The target is the DNA binding domain protein of 6-O-methylguanine DNA methyltransferase from Streptococcus.

Target sequence: MSNLNQEIIQSVLSLVDTIPSGRVATYGQIARLIGQPKNARLVGKILSQSELYGGKHPCHRVVNAAGRLAPGWEDQRHLLWAEGVDLKANCCVDLKRYQWER

Starting nanobody, numbered sequentially along its chain: DVQLVESGGGLVQAGGSLRLSCAASGFTVINAIMYWGRQAPGKGREWVSGIKPGRGSTAYASSVKGRFTISRDNAKNTLYLQMNNLKPEDTALYYCARLTRIPGSGYWDSYWGQGTQVTVSS

Structure prediction before any mutation:
Amino acid sequence: MSNLNQEIIQSVLSLVDTIPSGRVATYGQIARLIGQPKNARLVGKILSQSELYGGKHPCHRVVNAAGRLAPGWEDQRHLLWAEGVDLKANCCVDLKRYQWER
Amino acid sequence: DVQLVESGGGLVQAGGSLRLSCAASGFTVINAIMYWGRQAPGKGREWVSGIKPGRGSTAYASSVKGRFTISRDNAKNTLYLQMNNLKPEDTALYYCARLTRIPGSGYWDSYWGQGTQVTVSS
Repeated sequence: MSNLNQEIIQSVLSLVDTIPSGRVATYGQIARLIGQPKNARLVGKILSQSELYGGKHPCHRVVNAAGRLAPGWEDQRHLLWAEGVDLKANCCVDLKRYQWER
Repeated sequence: DVQLVESGGGLVQAGGSLRLSCAASGFTVINAIMYWGRQAPGKGREWVSGIKPGRGSTAYASSVKGRFTISRDNAKNTLYLQMNNLKPEDTALYYCARLTRIPGSGYWDSYWGQGTQVTVSS
């Protein structure tokens, strides 16, 4: 079971739900926006376990600071492709083009 | 009311080819985002290839790019996957799916067929 504070979990998931289709956010951006700016790894952990917290969330819209997709998650590329988010030649999202402006 | 029925799987030697079919009813394939996925024993579902509505841009997983081709026959309302140069690691249950966006949420929903087994012997 999760060791994480439920209020932090809900803040992360609620914020992720507001990322528009066709845009991405970084783990650090989410961490900053929930008042936990040094805790990007916690955000990543919460999102990797999001099915444990019920509901379904657009976690595919969250990438790392370089725009890299989650390792081993083949569907992430597919879902971003469906939303019109293209990858650069190095397989990262072009954050200058697609990063959520918030 | 929506149905997807896959066919064309079977046993094939490495290096061989197969063509999978997915007959759709209850909706029009050209108007939908369609994809093929696969699931090997003991592994999670893997996206293989997708095609968008209309003129239909296509995309492929890196593991199959250059070997597999997704296509549609609009008169038959059928999705296809041409698989060439098959490898033992391509062994899986292959299924077609329709991907739909749930309005007002950030979530996508997939409706899957039952799948067709592809077994590639070495």

All structures and outcomes here are computed from models of the binding interface, not measured.

Step 1. What does S105N+Y107D do in the binder's CDR3, where S105 has no steady target contact and Y107 rests against target K56?

Prediction: The pair is expected to enhance affinity and is carried forward. N105 meets target D17 and hydrogen-bonds to the target backbone at K56, while D107 touches target K56 and P58. Asparagine's longer reach and an acid near a lysine are both plausible gains, though their effects cannot be separated here.

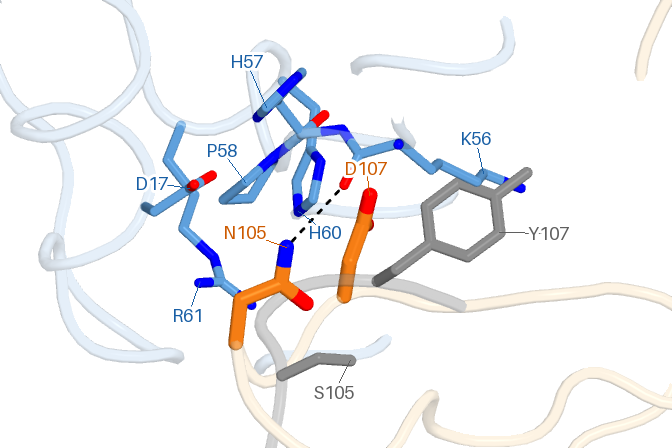
S105N+Y107D near target D17, K56 and P58, with old side chains gray, new ones orange and target residues blue. Throughout, dashed lines are the polar contacts of just the one model drawn; the text counts only contacts that most of the models share.

Step 2. Binder Y35 in CDR1 lies against target H78, and G50 in CDR2 just grazes target W81. What follows from Y35H+G50Y?

Prediction: Affinity is expected to be greatly reduced, so the step 1 design stays. No reliable binding arrangement emerges. A smaller, more polar ring at 35 may cover target H78 poorly, or tyrosine may not fit where glycine sits.

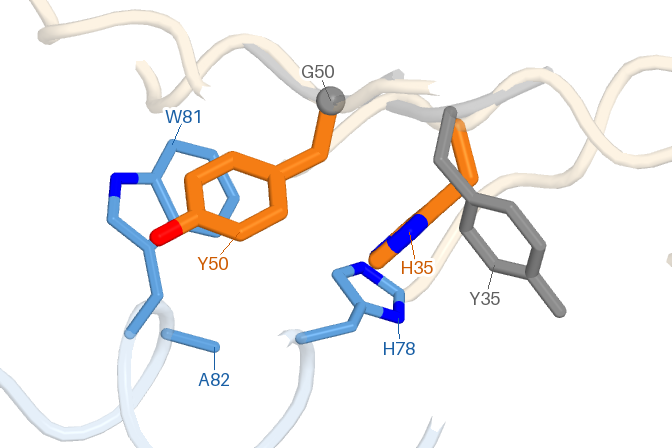
Y35H+G50Y laid onto the earlier design's pose, beside target H78, W81 and A82.

Step 3. How does K52H+D107M fare? In CDR2, K52 hydrogen-bonds to the backbone of target W81 and contacts W81 and A82; binder D107 touches target K56 and P58.

Prediction: This is expected to reduce affinity and is set aside. H52 keeps the interactions with target W81 but loses A82, and M107 adds contact with target H57. The added packing may not repay the loss of lysine's reach or aspartate's charge.

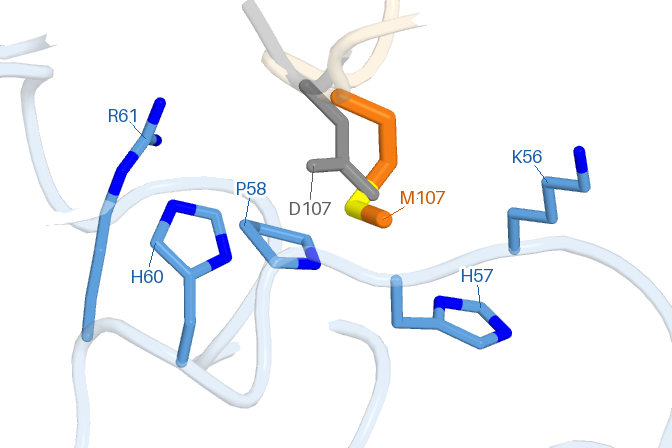
D107M beside target K56, H57 and P58.

Step 4. Binder N105 touches target D17 and bonds to the K56 backbone, while the backbone of binder G106 hydrogen-bonds to target R61. What about N105S+G106S?

Prediction: A large reduction in affinity is expected, and neither substitution is kept. The complex is too uncertain to assign contacts. Serine may be too short at 105, and a side chain at 106 may hinder a loop shape that glycine allows.

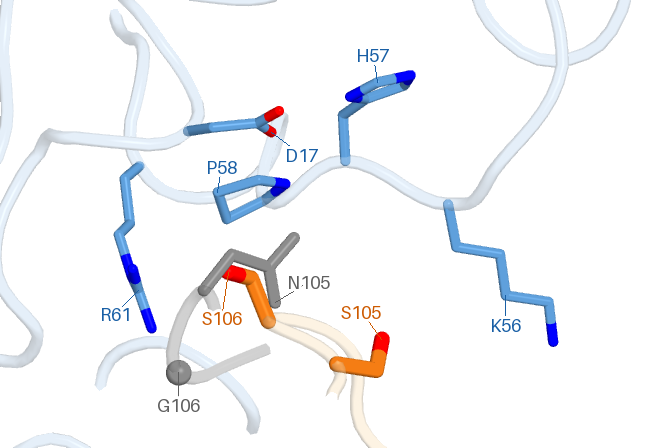
N105S+G106S with target D17, K56 and R61.

Step 5. What happens with Y35F+I102L, given that Y35 contacts target H78 and I102, in CDR3, contacts target K56?

Prediction: Affinity is expected to be enhanced, making this the best design so far. F35 still meets target H78, suggesting that the hydroxyl is dispensable, while L102 has no steady contact. Binder D107 gains a salt bridge to target K56, and N105 trades its bond to that residue's backbone for bonds to target R61 and the D17 backbone. These adjustments may outweigh the packing lost between binder K52 and target A82, and between binder L99 and target L79.

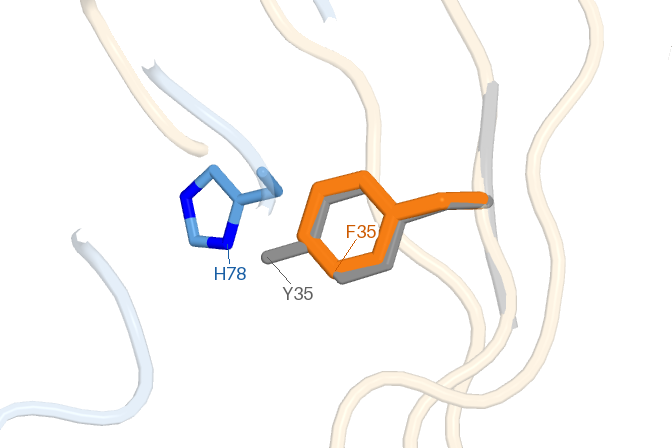
Y35F beside target H78, with the old binder laid onto the new pose.

Step 6. Binder F35 and the CDR3 residue L99 both lean on target H78. How does F35H+L99F compare?

Prediction: The pair is expected to reduce affinity sharply and is dropped. The binder cannot be placed with confidence. Histidine at 35 again accompanies a steep loss, although a bulky ring at 99 could also crowd the area around target H78.

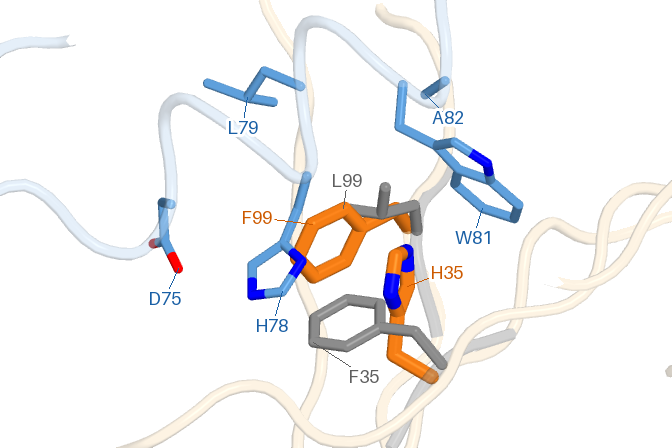
F35H+L99F near target D75, H78 and L79.

Step 7. What comes of K52M+D107Q+W108N? K52 bonds to the target's W81 backbone, and D107 pairs with target K56. W108, in CDR3, covers target L79, A82 and E83 and hydrogen-bonds to E83.

Prediction: Greatly reduced affinity is expected, with no dependable model of the complex, and the step 5 design stands. The substitutions remove an amine, a negative charge and a broad aromatic surface, any of which could matter.

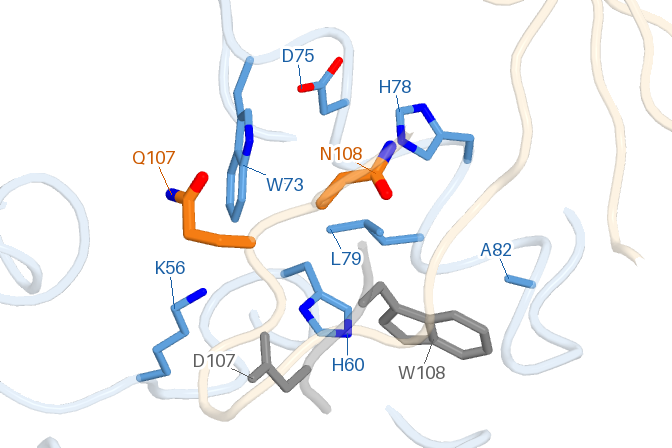
D107Q+W108N laid onto the earlier design's pose, near target K56, L79 and A82.

Step 8. In CDR1, I30 has no steady target contact and F35 touches target H78, which S110 in CDR3 only brushes. What does I30G+F35W+S110I bring?

Prediction: Together they are expected to enhance affinity, and all are carried forward. W35 spans target H78 and L79, G30 still lacks a steady partner, and I110 skims target L79. Binder N105 gains packing and a hydrogen bond with target D17 and recovers its bond to the K56 backbone. Binder I33 and W47 lose contact with target W81, and W47 also with R77. The larger ring's coverage of the helix is a plausible benefit, but it is not tested alone.

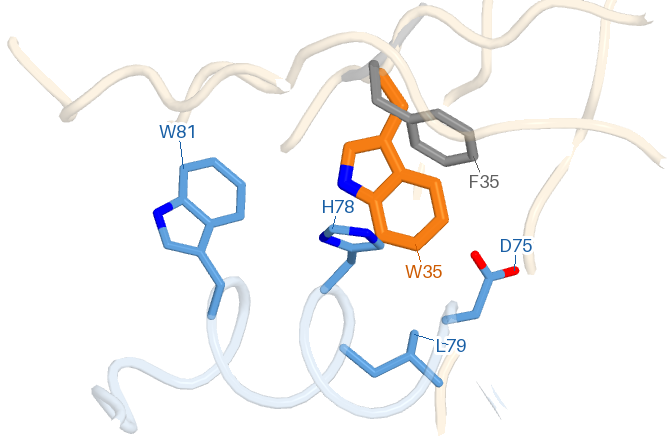
F35W near target H78 and L79, with the old binder laid onto the new pose.

Step 9. What is the effect of R55P+N105T? R55 in CDR2 has no steady target partner. N105 touches target D17 and P58 and hydrogen-bonds to D17, to the K56 backbone and, through its own backbone, to R61.

Prediction: Affinity is expected to stay about the same, so the step 8 design remains the best so far. P55 makes no steady contact. T105 retains the packing and the bond to target R61 but loses those to D17 and K56, suggesting that these can be spared if a compact residue stays seated.

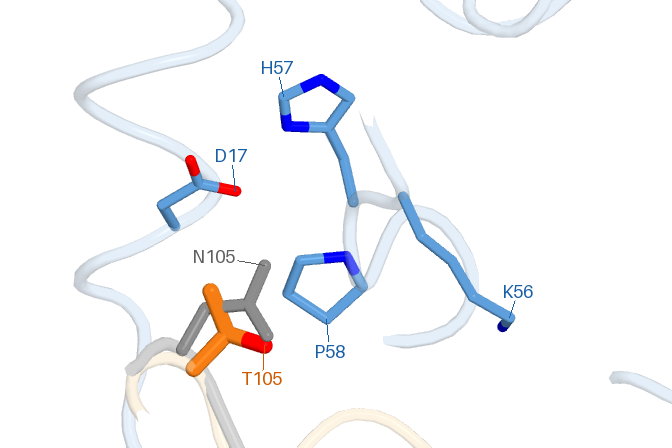
N105T beside target D17, K56 and P58.

Step 10. With W35 spanning target H78 and L79, and N105 seated against target D17 and P58, what does W35Y+N105T do?

Prediction: It is expected to reduce affinity substantially and is not kept. Y35 reaches only target H78, and T105 hardly meets its neighbors. Binder D107 loses its hold on target K56 and P58, and W108 its backbone bond to K56, though binder W47 regains target W81. Since N105T is tolerated in step 9, the smaller ring at 35, alone or combined with threonine, is the likelier cause.

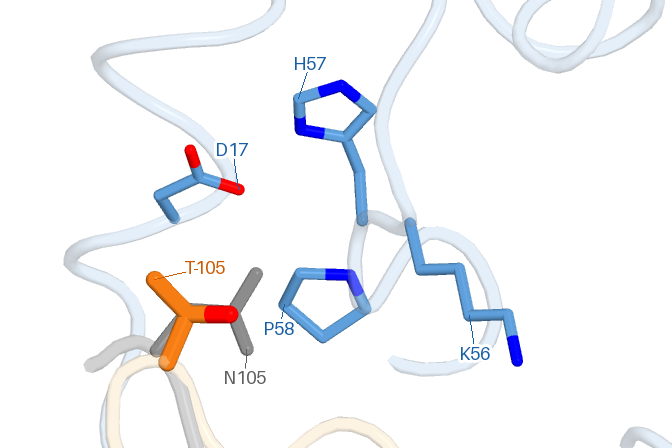
N105T with target D17, K56, H57 and P58.

Step 11. N105 bonds to target D17, K56 and R61, while D107 forms a salt bridge with target K56 and touches P58. How does N105F+D107Y turn out?

Prediction: The expected affinity is much reduced, and the pair is discarded. F105 only skims target K56 and P58. Y107 lies against target K56 and H57 without a salt bridge, and binder W108 loses its backbone bond to K56. Aromatic bulk seems a poor exchange for polar partners on this charged patch.

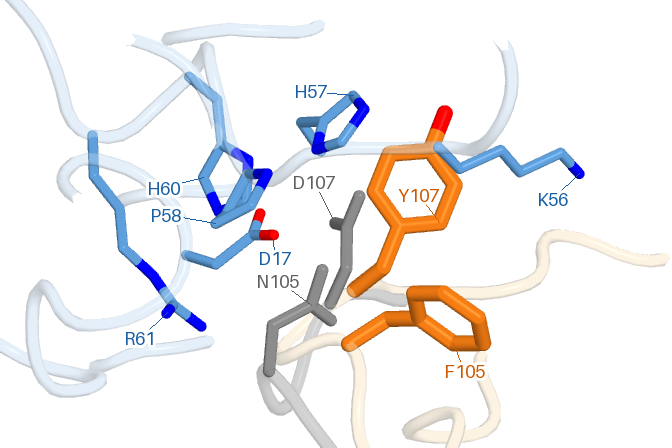
N105F+D107Y near target D17, K56, H57 and P58.

Step 12. What about N105F+I110L, which replaces the asparagine bonded to target D17 and an isoleucine that grazes target L79?

Prediction: This variant is expected to reduce affinity severely and is left behind. No trustworthy placement is found, so contacts cannot explain the result. Phenylalanine is the stronger suspect, being the more drastic change at the more engaged position.

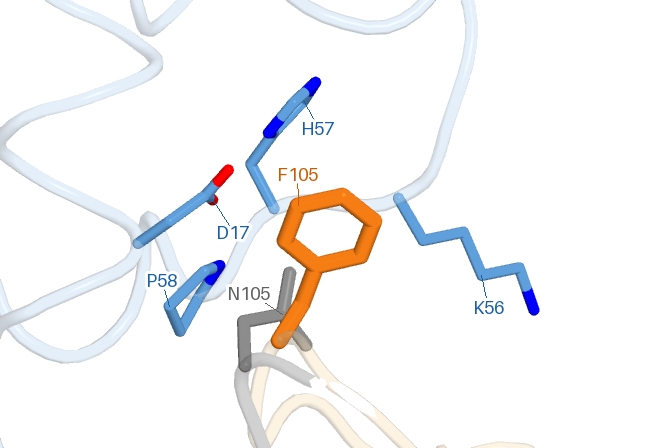
N105F beside target D17, K56 and P58.

Step 13. In CDR2, I51 and S57 lightly brush target W81, while N105 in CDR3 sits against target D17 and P58. What follows from I51Y+S57T+N105F?

Prediction: A steep reduction in affinity is expected, leaving the best design so far unchanged. Y51 and T57 remain peripheral. F105 keeps its backbone bond to target R61 but now lies against P20, and binder D107 touches target K56 and H57 without its salt bridge. The ring may be too large for asparagine's place, unsettling the loop.

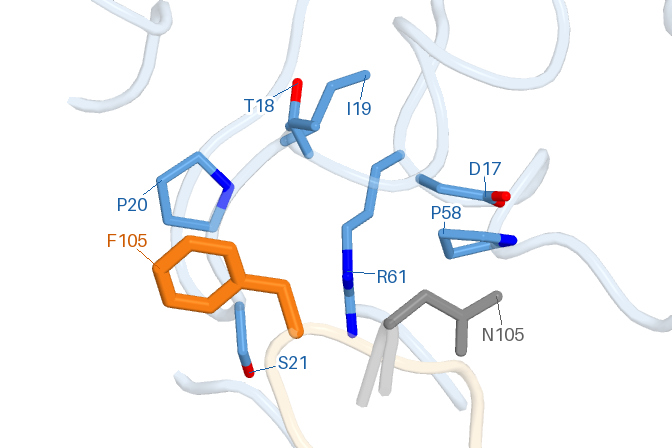
N105F among target D17, P20, P58 and R61.

Step 14. How does N105T+W108Y fare? N105 bonds to target D17, K56 and R61. W108 covers target L79, A82 and E83, bonding to E83 and, through its backbone, to K56.

Prediction: These substitutions are expected to reduce affinity greatly and are not adopted. The binding arrangement is uncertain. Given threonine's tolerance in step 9, tyrosine probably cannot reproduce tryptophan's breadth and hydrogen-bond geometry, though a joint effect is possible.

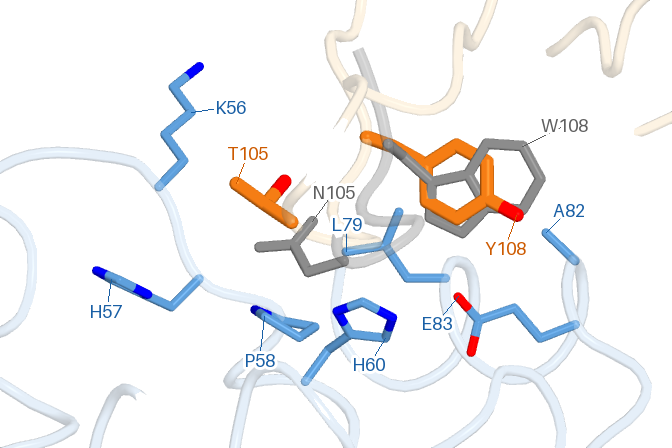
N105T+W108Y with target K56, L79, A82 and E83.

Step 15. W35 contacts target H78 and L79, I51 grazes target W81, and the G106 backbone bonds to target R61. What does W35I+I51W+G106Y do?

Prediction: Affinity is expected to be strongly reduced, so the set is dropped. The binder shifts: I35 meets target H78 and W81, W51 stays marginal, and Y106 rests on target H57 and P58 without the R61 bond. Binder I33, W47 and L99 gain packing, but N105 loses target D17 and its bond to the K56 backbone. Bulk at 106 may displace the loop, and losing the ring at 35 may contribute.

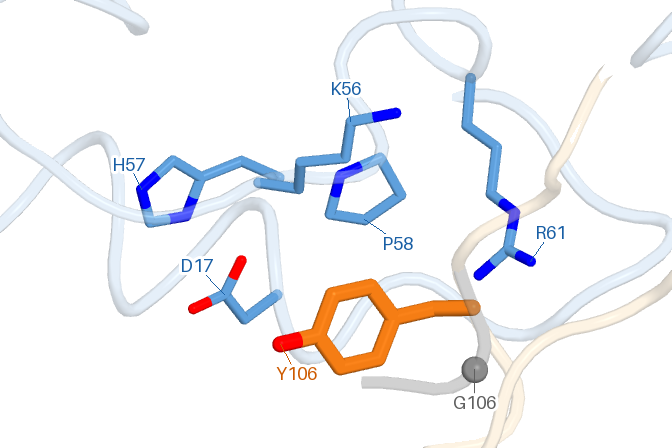
G106Y near target H57, P58 and R61.

Step 16. What if W35Y+N105S restores the starting residues, replacing the tryptophan on target H78 and L79 and the asparagine on target D17 and P58?

Prediction: The reversal is expected to reduce affinity by a wide margin and is rejected. Y35 touches and hydrogen-bonds to target H78 but misses L79, and S105 has no steady contact. New packing by binder I33, L99 and D107 apparently cannot offset the shorter reach at both positions.

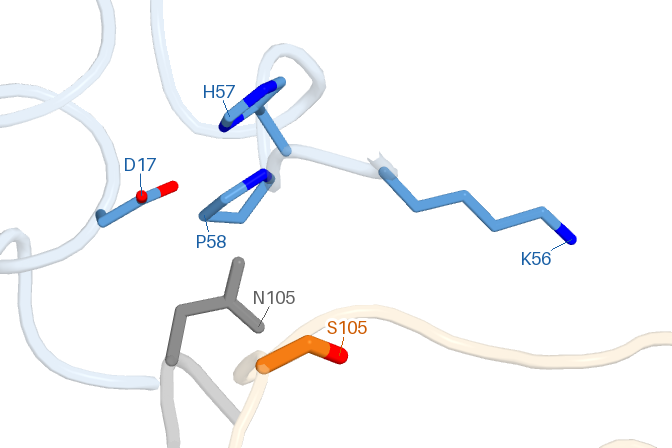
N105S beside target D17, K56 and P58.

Step 17. K52 contacts target W81 and A82 and bonds to the W81 backbone, while N105 bonds to target D17, K56 and R61. What results from K52L+N105V?

Prediction: Sharply reduced affinity is expected, and neither substitution is retained. The model gives no convincing complex. Both new side chains are hydrocarbons unable to form hydrogen bonds, which may explain the loss.

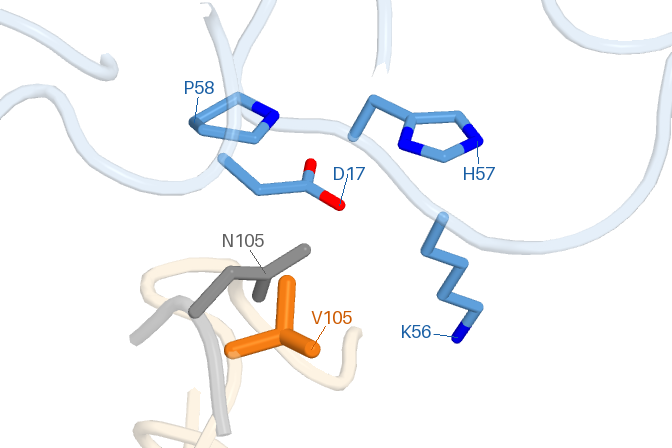
N105V with target D17, K56, H57 and P58.

The best design overall comes from step 8 and carries I30G+Y35W+I102L+S105N+Y107D+S110I. Together these are expected to enhance affinity greatly over the start.

Final nanobody: DVQLVESGGGLVQAGGSLRLSCAASGFTVGNAIMWWGRQAPGKGREWVSGIKPGRGSTAYASSVKGRFTISRDNAKNTLYLQMNNLKPEDTALYYCARLTRLPGNGDWDIYWGQGTQVTVSS

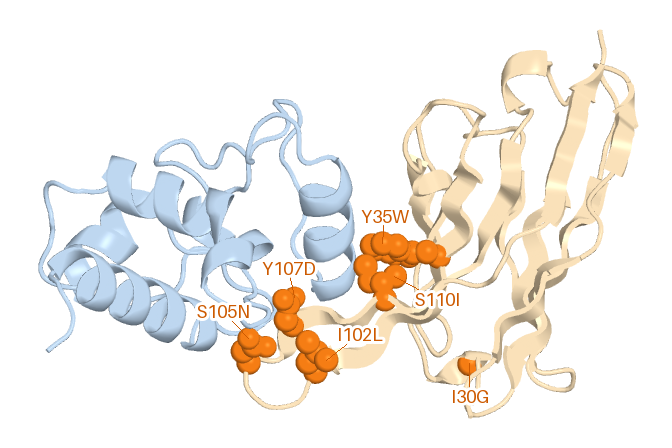
The final complex, with the target pale blue, the binder pale orange and side chains that differ from the start as orange spheres.

The predictions favor a binder that combines broad aromatic packing with compact polar contacts. Against the target helix bearing H78, L79, A82 and E83, they favor tryptophan at binder positions 35 and 108, supported by I33, W47 and A59, with lysine at 52 reaching the backbone of target W81. Against target D17, K56, P58 and R61, they favor asparagine at binder 105, glycine at 106 and aspartate at 107, the last pairing with target K56. Nearby, binder R101 bonds to target S21, and L102 touches target K56 in the final model.

Threonine at binder 105 is tolerated in only one combination. The predictions argue against serine, valine or phenylalanine there, smaller side chains at 35 or 108, added bulk at 106, and giving up the charges at 52 or 107. Because the substitutions all come in groups, these preferences for single positions remain inferences.